Tuning a minibinder against an actinomycete iron-sulfur protein

The target is a (2Fe-2S)-binding protein from Actinomycetes, and the sequence used here may be one domain of it.

Target sequence: MTAEAIRVARTDATGNTVLEVEIYGSTHVLDWPPGKKLLDVLLDAGIDAPYVCRESACATCICSVKSGQTRMLMNESLIDSEVADGFTLACQTLPESDRVQIFFDG

The binder is a helical miniprotein of 82 residues.

Starting design: NLLSRREARELKERYKREMVALLDKEIRKYGFEDEAEEIKRAFERGFDRTMEAVGNDPDEILRVAKLIYMKHVNVLKRRAAQ

Predicted starting complex, target first:
């Protein structure tokens, strides 16, 4: 395990969530600061996650929460049963647990 | 070559109509008939809101329309597999 992988493998002293994201056949492990939207974490890390509106209105940033807890700031495009089944809008998603695993289908 | 505002609106509406019909078939295929109207309304809202950010380039309109449609179908597939 590299020093960077060790640093990312667990919640750090600042309270950052450990984000594991699977997208385009690759898996990334990133720091997810409290209050930062999932889409912004991905884009700032150079990962080309899908989006159009950034305002919860469209469905283009849909992804799945495979483990951990999240919440959305706004949701105008997912129905309640979809949210209950683990789907979220990356442009509105904040972490609520120490580790969150995300999957982008597509 | 960019479309006129009217032409772009007509194209966006045509894709929305066609994709709602296709989505309805996928909803039934994957067994979500009881939620069909709610899913279709959410698709239509998201489609309209997304297309406000998409200009008059017909290639971009098609690419975004396909993206929205595919995301909704993938949600159905993933839910059915759970």
């Amino acid at each position: 395990m590299t020093a960077e992988a060790i640093r990312v493998a667990r919640t750090d002293a600042t309270g950052n969530t450990v984000l594991e994201v699977e997208i385009y056949g690759s898996t990334h492990v990133l720091d997810w600061p409290p209050g930062k939207k999932l889409l912004d974490v991905l884009l700032d890390a150079g990962i080309d996650a899908p989006y159009v509106c950034r305002e919860s209105a469209c469905a283009t940033c849909i992804c799945s929460v495979k483990s951990g807890q999240t919440r959305m700031l706004m949701n105008e495009s997912l129905i309640d049963s979809e949210v209950a089944d683990g789907f979220t809008l990356a442009c509105q998603t904040l972490p609520e647990s120490d580790r969150v695993q995300i999957f982008f289908d597509g | 070559n960019l479309l006129s505002r009217r032409e772009a609106r007509e194209l966006k509406e045509r894709y929305k109509r066609e994709m709602v019909a296709l989505l309805d078939k996928e909803i039934r295929k994957y067994g979500f008939e009881d939620e069909a109207e709610e899913i279709k309304r959410a698709f239509e809202r998201g489609f309209d809101r997304t297309m406000e950010a998409v200009g008059n380039d017909p290639d971009e309109i098609l690419r975004v329309a396909k993206l929205i449609y595919m995301k909704h179908v993938n949600v159905l597939k993933r839910r059915a597999a759970q």

The site on the target is largely made of loops, which supply P50, V52, C53, E55, the stretch from A57 to T60, S77, I79 and D105. Strands add the nonpolar I62, F87 and F103, while S81, E82 and D85 are helical. The binder faces this surface with its second and third helices.

Every structure here is a model, and computation, not experiment, decides whether a change strengthens binding, weakens it or leaves it alone. Each variant is made from the running best and compared with it. Changes are always to the binder.

1. The binder's N74, on helix 3, rests against the target's D105. What does N74->R do? Result: The variant outperforms the starting design in silico and becomes the running best. R74 forms a salt bridge with D105, while the binder's T50 and H72 slip away from the target's V52 and A59, respectively. Offering the carboxylate a positive charge in place of a neutral amide probably outweighs those losses.

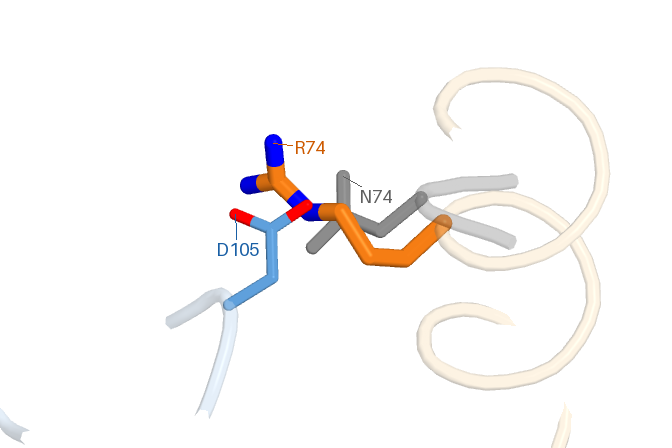
N74->R is shown beside the target's D105, with the old side chain in gray, the new one in orange and target residues in blue. These views use one predicted model apiece and draw its polar contacts as dashes; the text follows the consensus of the predictions, so the two can differ.

2. The binder's R79, further along helix 3, hydrogen-bonds to the target's S81, lies against S81, E82 and F87, and makes a salt bridge with D85. How does R79->H fare? Result: Binding is predicted to be far weaker, and the change is dropped. The model cannot place the variant reliably. Histidine is shorter than arginine and mostly neutral, so it probably cannot both cover F87 and pair with D85.

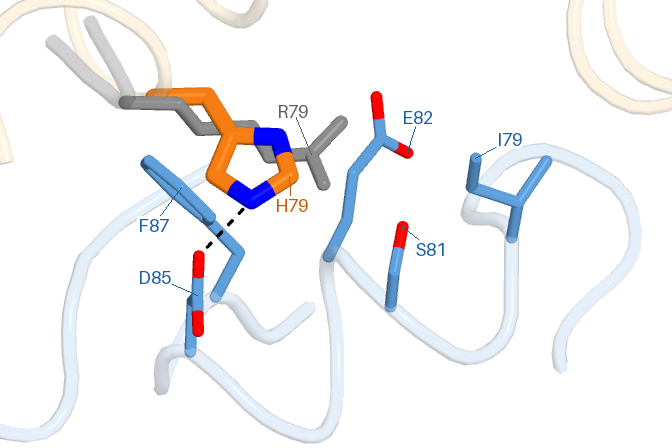
R79->H is shown with the target's I79, S81, E82, D85 and F87.

3. On helix 3, the binder's H72 only grazes the target's C58, A59 and S77. What follows from H72->F? Result: The change is expected to hurt and is not kept. F72 does settle against A59, but added contact is not enough. A purely nonpolar ring may be a poor match for a spot bordered by polar groups such as those of S77.

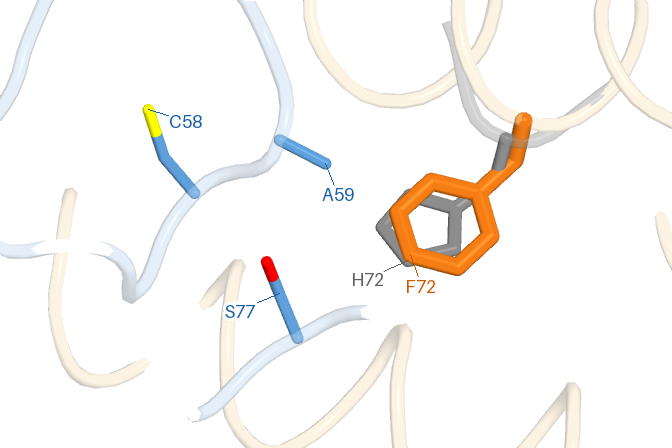
H72->F is shown with the target's C58, A59 and S77.

4. The binder's R79 still touches the target's S81, E82 and F87 and pairs with D85. What happens with R79->D? Result: This variant underperforms badly in silico, so arginine stays. No dependable binding arrangement emerges. Aspartate is short and would bring a negative charge toward the acidic E82 and D85, probably replacing attraction with repulsion.

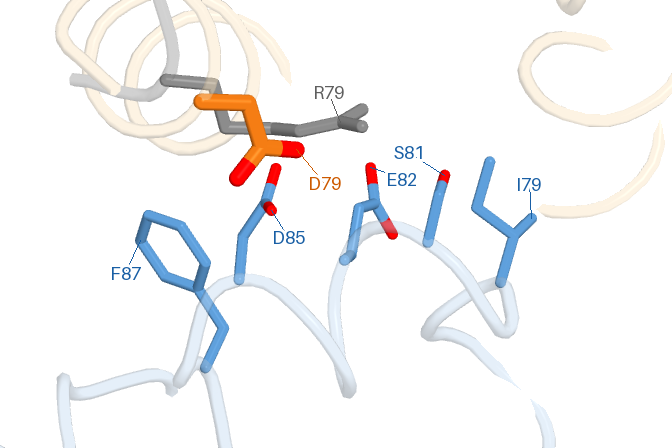
R79->D, overlaid on the running best's pose, is shown with the target's I79, S81, E82, D85 and F87.

5. The binder's R74 pairs with the target's D105, and its R79 pairs with D85 while contacting S81, E82 and F87. What do R74->V and R79->F do together? Result: The pair is predicted to destabilize the complex severely, and neither is kept. The binder's placement becomes uncertain. Neither new side chain can form a salt bridge. The two effects cannot be separated, though the earlier variants suggest that losing R79 could be enough.

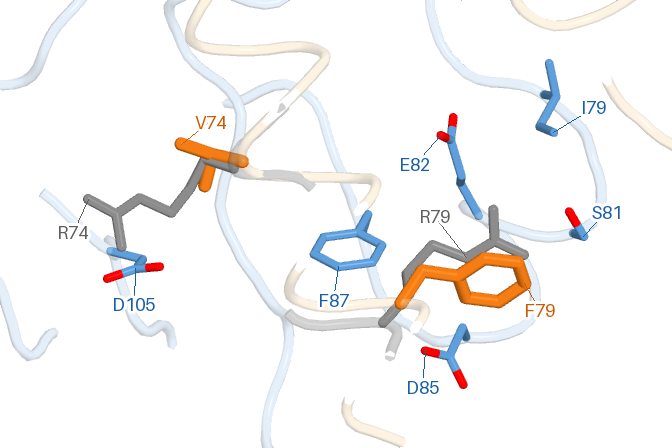
R74->V and R79->F are shown with the target's I79, S81, E82, D85, F87 and D105.

6. Next to R74 and its salt bridge with the target's D105, the binder's V75 nestles among the target's I62, E82 and F87. How does R74->N with V75->Y compare? Result: The variant is predicted to bind more weakly and is set aside. N74 hydrogen-bonds to the backbone of D105. Y75 bonds to the backbones of I62 and D105 and touches I62, C63 and F87. Elsewhere, the binder's L67 meets the target's V52, and its R78 comes near the target's like-charged K66. That repulsion or the lost salt bridge may outweigh the new bonds, so tyrosine alone cannot be blamed.

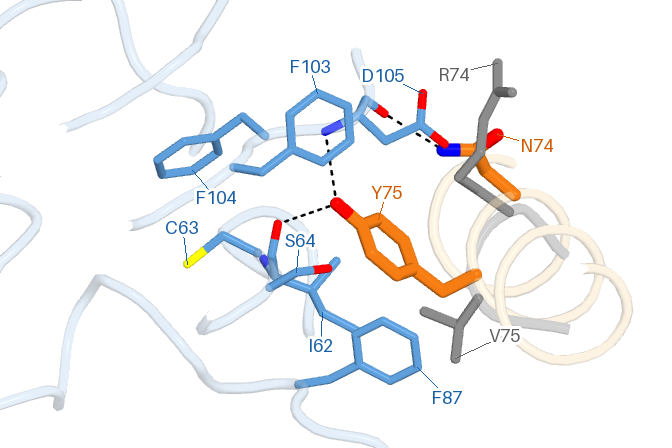
R74->N and V75->Y are shown with the target's I62, C63, S64, F87, F103, F104 and D105.

7. The binder's L67, on helix 3, leans on the target's T60. What is the effect of L67->A? Result: Predicted binding is about the same, and the running best keeps leucine. A67 hardly reaches T60, which suggests that the leucine contact contributes little, or that alanine's strong preference for helices makes up for it.

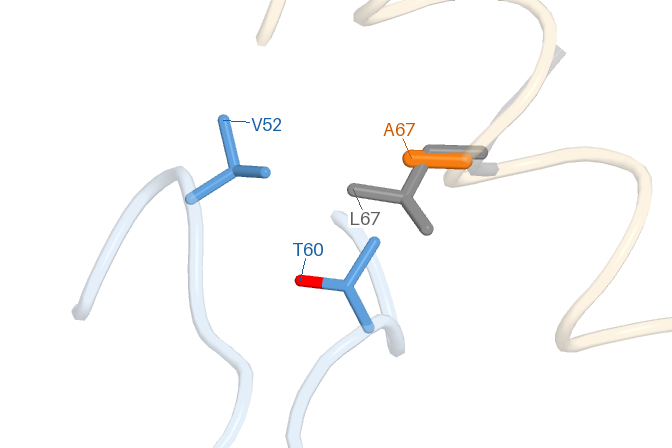
L67->A is shown with the target's V52 and T60.

8. With the binder's L67 still against the target's T60, what does L67->N bring? Result: It underperforms in silico and is discarded. N67 hydrogen-bonds to T60, and the binder's A42 and K71 gain contact with the target's S77 and A59, respectively. Since alanine is tolerated, lost bulk is an unlikely explanation. Asparagine suits helices poorly, and its new bond may not repay the cost of shedding water.

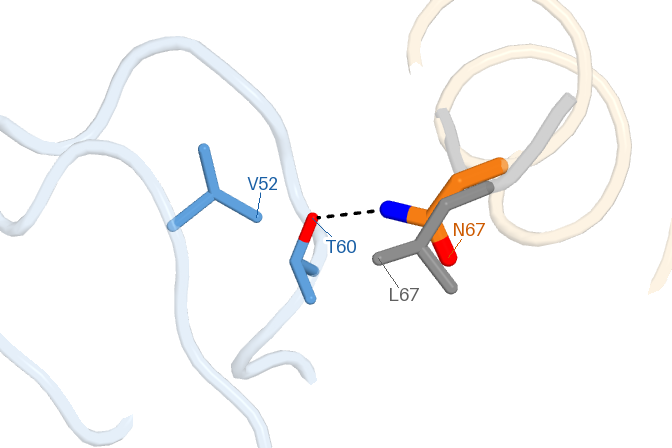
L67->N is shown with the target's V52 and T60.

9. On helix 2, the binder's R45 brushes the target's E76, while its R49 forms salt bridges with E55 and E76 and touches A57. What comes of R45->S with R49->Y? Result: The variant is predicted to bind more tightly, and both changes enter the running best. S45 has no lasting contact with the target. Y49 hydrogen-bonds to E55 and lies against E55 and A57. The binder's T50 regains the target's V52, and its I68 meets T60. A closer fit along these loops may be worth more than the salt bridges, though neither change is tested alone.

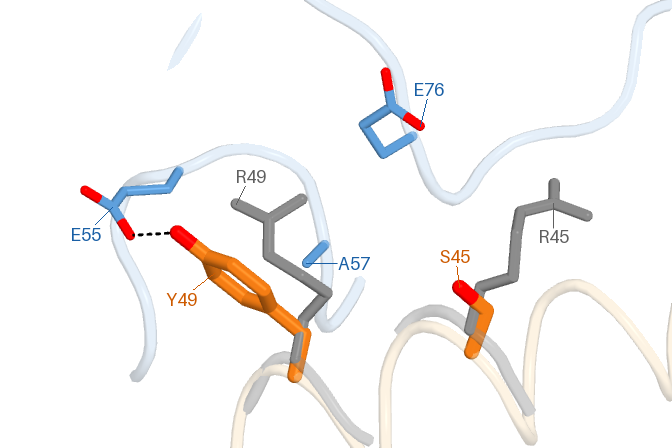
R45->S and R49->Y are shown with the target's E55, A57 and E76.

10. Also on helix 2, the binder's E38 rests on the target's I79, and its G46 skims A57 and C58. What do E38->L and G46->V do? Result: Together they are expected to hurt greatly, and both are dropped. The model finds no convincing placement. Valine may crowd the loop where glycine leaves room, and leucine removes a charge, but this variant cannot show which matters.

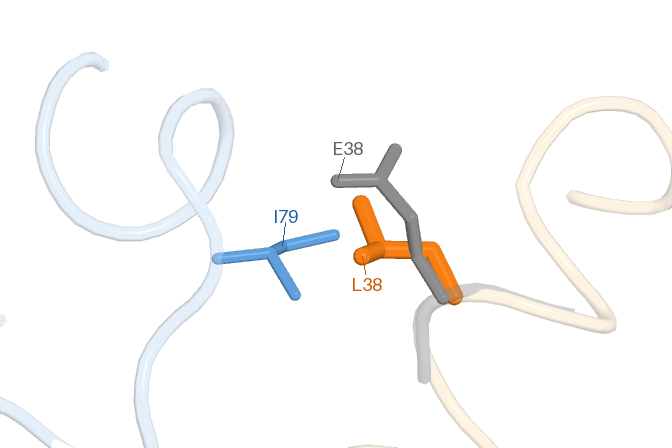
E38->L, overlaid on the running best's pose, is shown with the target's I79.

11. In the current running best, the binder's R74 makes only glancing contact with the target's D105 and G106. How does R74->S fare? Result: The two designs perform about equally in silico, and arginine is retained. S74 barely reaches D105, and the binder's K71 loses a hydrogen bond to the backbone of the target's G106. The salt bridge from position 74 is already absent in this running best, so there is probably little left to lose.

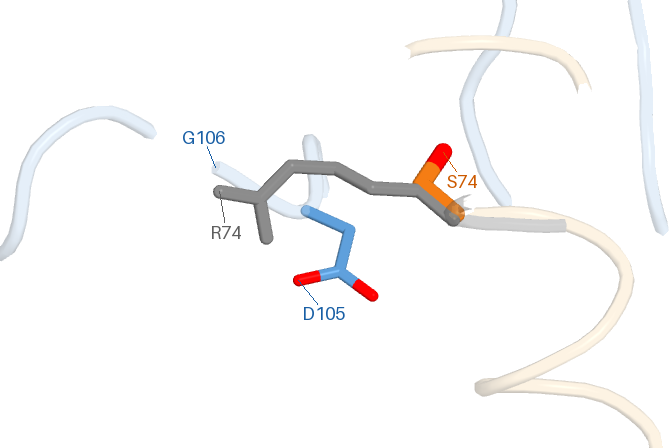
R74->S is shown with the target's D105 and G106.

12. The binder's E38 lies against the target's I79. What happens with E38->S? Result: Much weaker binding is predicted, so glutamate stays. S38 scarcely touches I79. Glutamate's methylene groups may cover that nonpolar side chain, and glutamate also favors helices more than serine does. Still, the lost contact does not fully explain so large a drop.

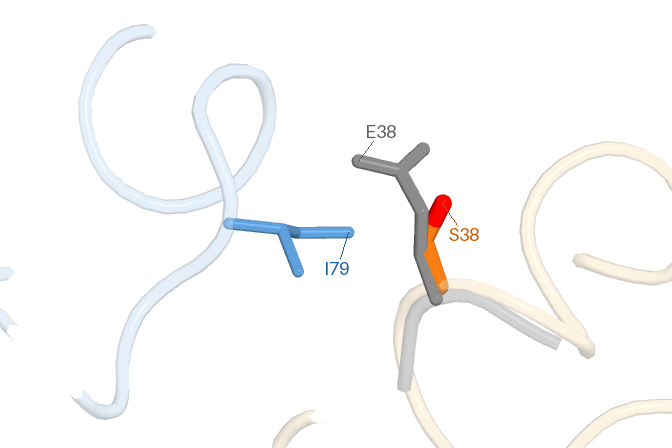
E38->S is shown with the target's I79.

13. The binder's R79 keeps its contacts with the target's S81, E82, D85 and F87. What does R79->H do now that helix 2 carries S45 and Y49? Result: It is again predicted to destabilize the complex severely and is rejected. As before, the binder cannot be placed with confidence. The gains from helix 2 apparently do not replace arginine's reach and charge.

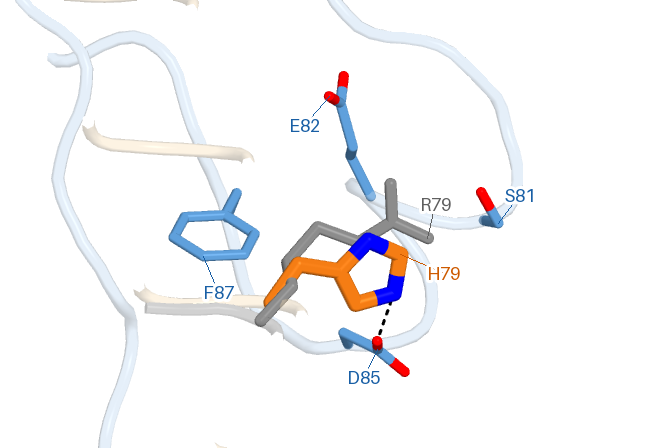
R79->H is shown with the target's S81, E82, D85 and F87.

14. The binder's G46 passes lightly over the target's A57 and C58. What is the effect of G46->F? Result: The variant underperforms by a wide margin in silico, and glycine remains. No reliable model of the complex results. Glycine probably lets helix 2 approach the loop closely, leaving no room for a ring. That would also fit the earlier variant containing V46.

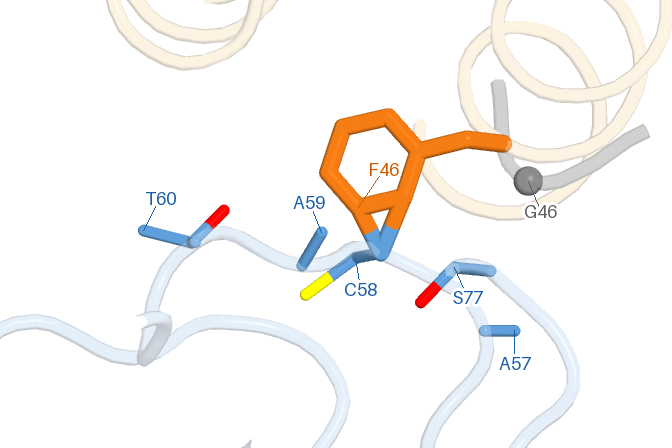
G46->F is shown with the target's A57, C58, A59, T60 and S77.

15. One helical turn on, the binder's T50 sits against the target's V52 and C58. How does T50->F compare? Result: It is predicted to bind far more weakly and is not kept. The binding arrangement is left unresolved. Although V52 and C58 offer a fairly nonpolar surface, the space that fits threonine is probably too tight for phenylalanine.

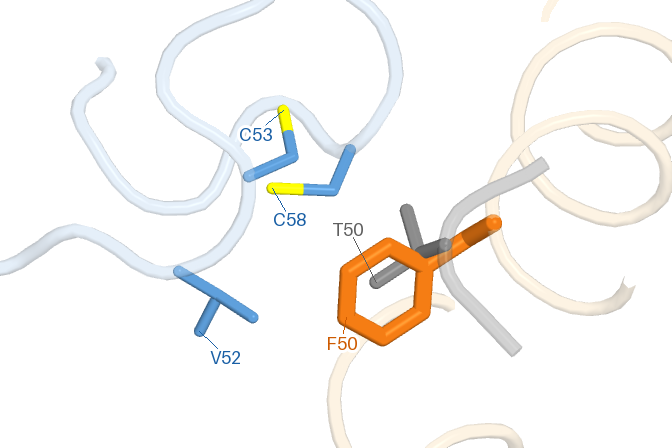
T50->F is shown with the target's V52, C53 and C58.

16. The binder's H72 has only faint contact with the target's C58 and A59. What does H72->R do? Result: The change is predicted to stabilize the complex and joins the running best. R72 hydrogen-bonds to the backbone of the target's S77 and forms a salt bridge with its E82. A long, positive side chain seems to engage polar partners that neither histidine nor phenylalanine can use from here.

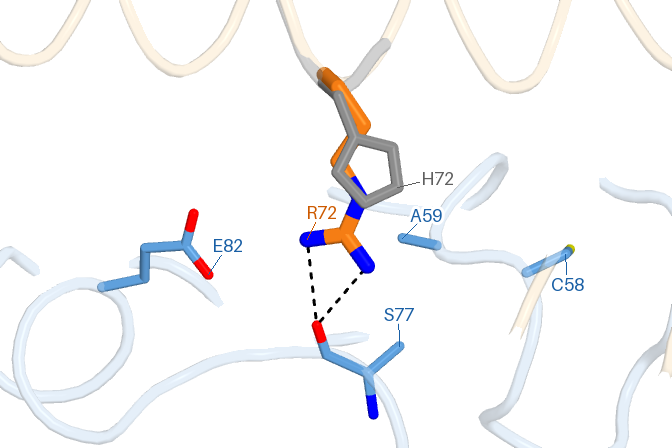
H72->R is shown with the target's C58, A59, S77 and E82.

17. On helix 2, the binder's E35 touches the target's I79 and hydrogen-bonds to S81, while its Y49 bonds to E55 and covers E55 and A57. What follows from E35->K with Y49->S? Result: The combination is expected to hurt, and neither change is carried forward. K35 only grazes I79 and S81, and S49 only grazes A57, although the binder's R79 gains a hydrogen bond to the backbone of the target's S81. Loosening both ends of helix 2's contact surface is the likely cause, with each change's share unknown.

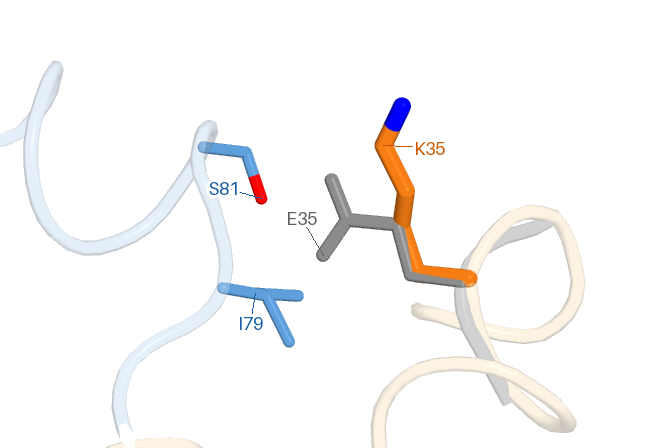
E35->K is shown with the target's I79 and S81.

18. On helix 3, the binder's V64 contacts the target's V52, and its L67 contacts T60. What do V64->W and L67->Q do together? Result: The variant underperforms in silico, so the running best stands. W64 still touches V52, but Q67 holds no steady contact. The binder's Y49 no longer lies against the target's E55, and its T50 and I68 both lose C58. Its Q82 gains a hydrogen bond to the backbone of the target's D85, while its R78 nears the target's positive K66. Tryptophan may wedge the binder away from the loop, though glutamine could also contribute.

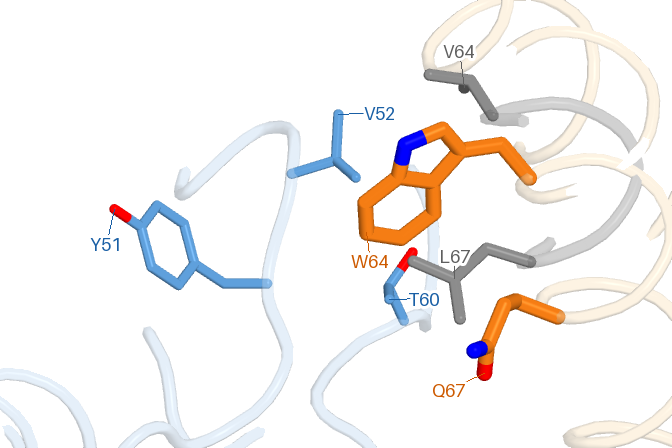
V64->W and L67->Q are shown with the target's Y51, V52 and T60.

The overall best is variant 16, which carries R45->S, R49->Y, H72->R and N74->R. It is predicted to bind far more tightly than the starting design, and its interface is modelled with confidence.

Final design: NLLSRREARELKERYKREMVALLDKEIRKYGFEDEAEEIKRAFESGFDYTMEAVGNDPDEILRVAKLIYMKRVRVLKRRAAQ

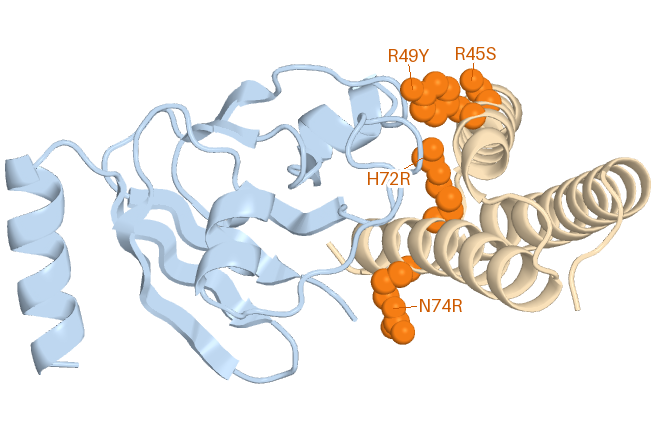
The whole final complex is shown with the target in pale blue, the binder in pale orange and the side chains that differ from the start as orange spheres.

For this target, the predictions favor long, positive side chains on helix 3 facing the acidic residues. The binder's R79 has the clearest support, reaching the target's S81, E82, D85 and F87. Its R72 pairs with the target's E82, and its R78 with D105. Arginine helps at first at position 74, but serine later does about as well. The binder's V75 supplies nonpolar contact with the target's I62 and F87, and its V64, I68 and K71 line the loops, though none of these is tested alone.

On helix 2, the predictions favor glutamate at 38 against the target's I79, glycine at 46 and a compact threonine at 50. Designs with E35, and with Y49 alongside S45, also do well, on evidence from paired changes only. Position 67 accepts leucine or alanine.

The models argue against replacing the binder's R79, shortening E38 to serine, putting bulky rings at 46 or 50, and placing phenylalanine at 72 or asparagine at 67. An extra contact or hydrogen bond does not by itself improve predicted binding here: a side chain also has to suit the space and charge around it.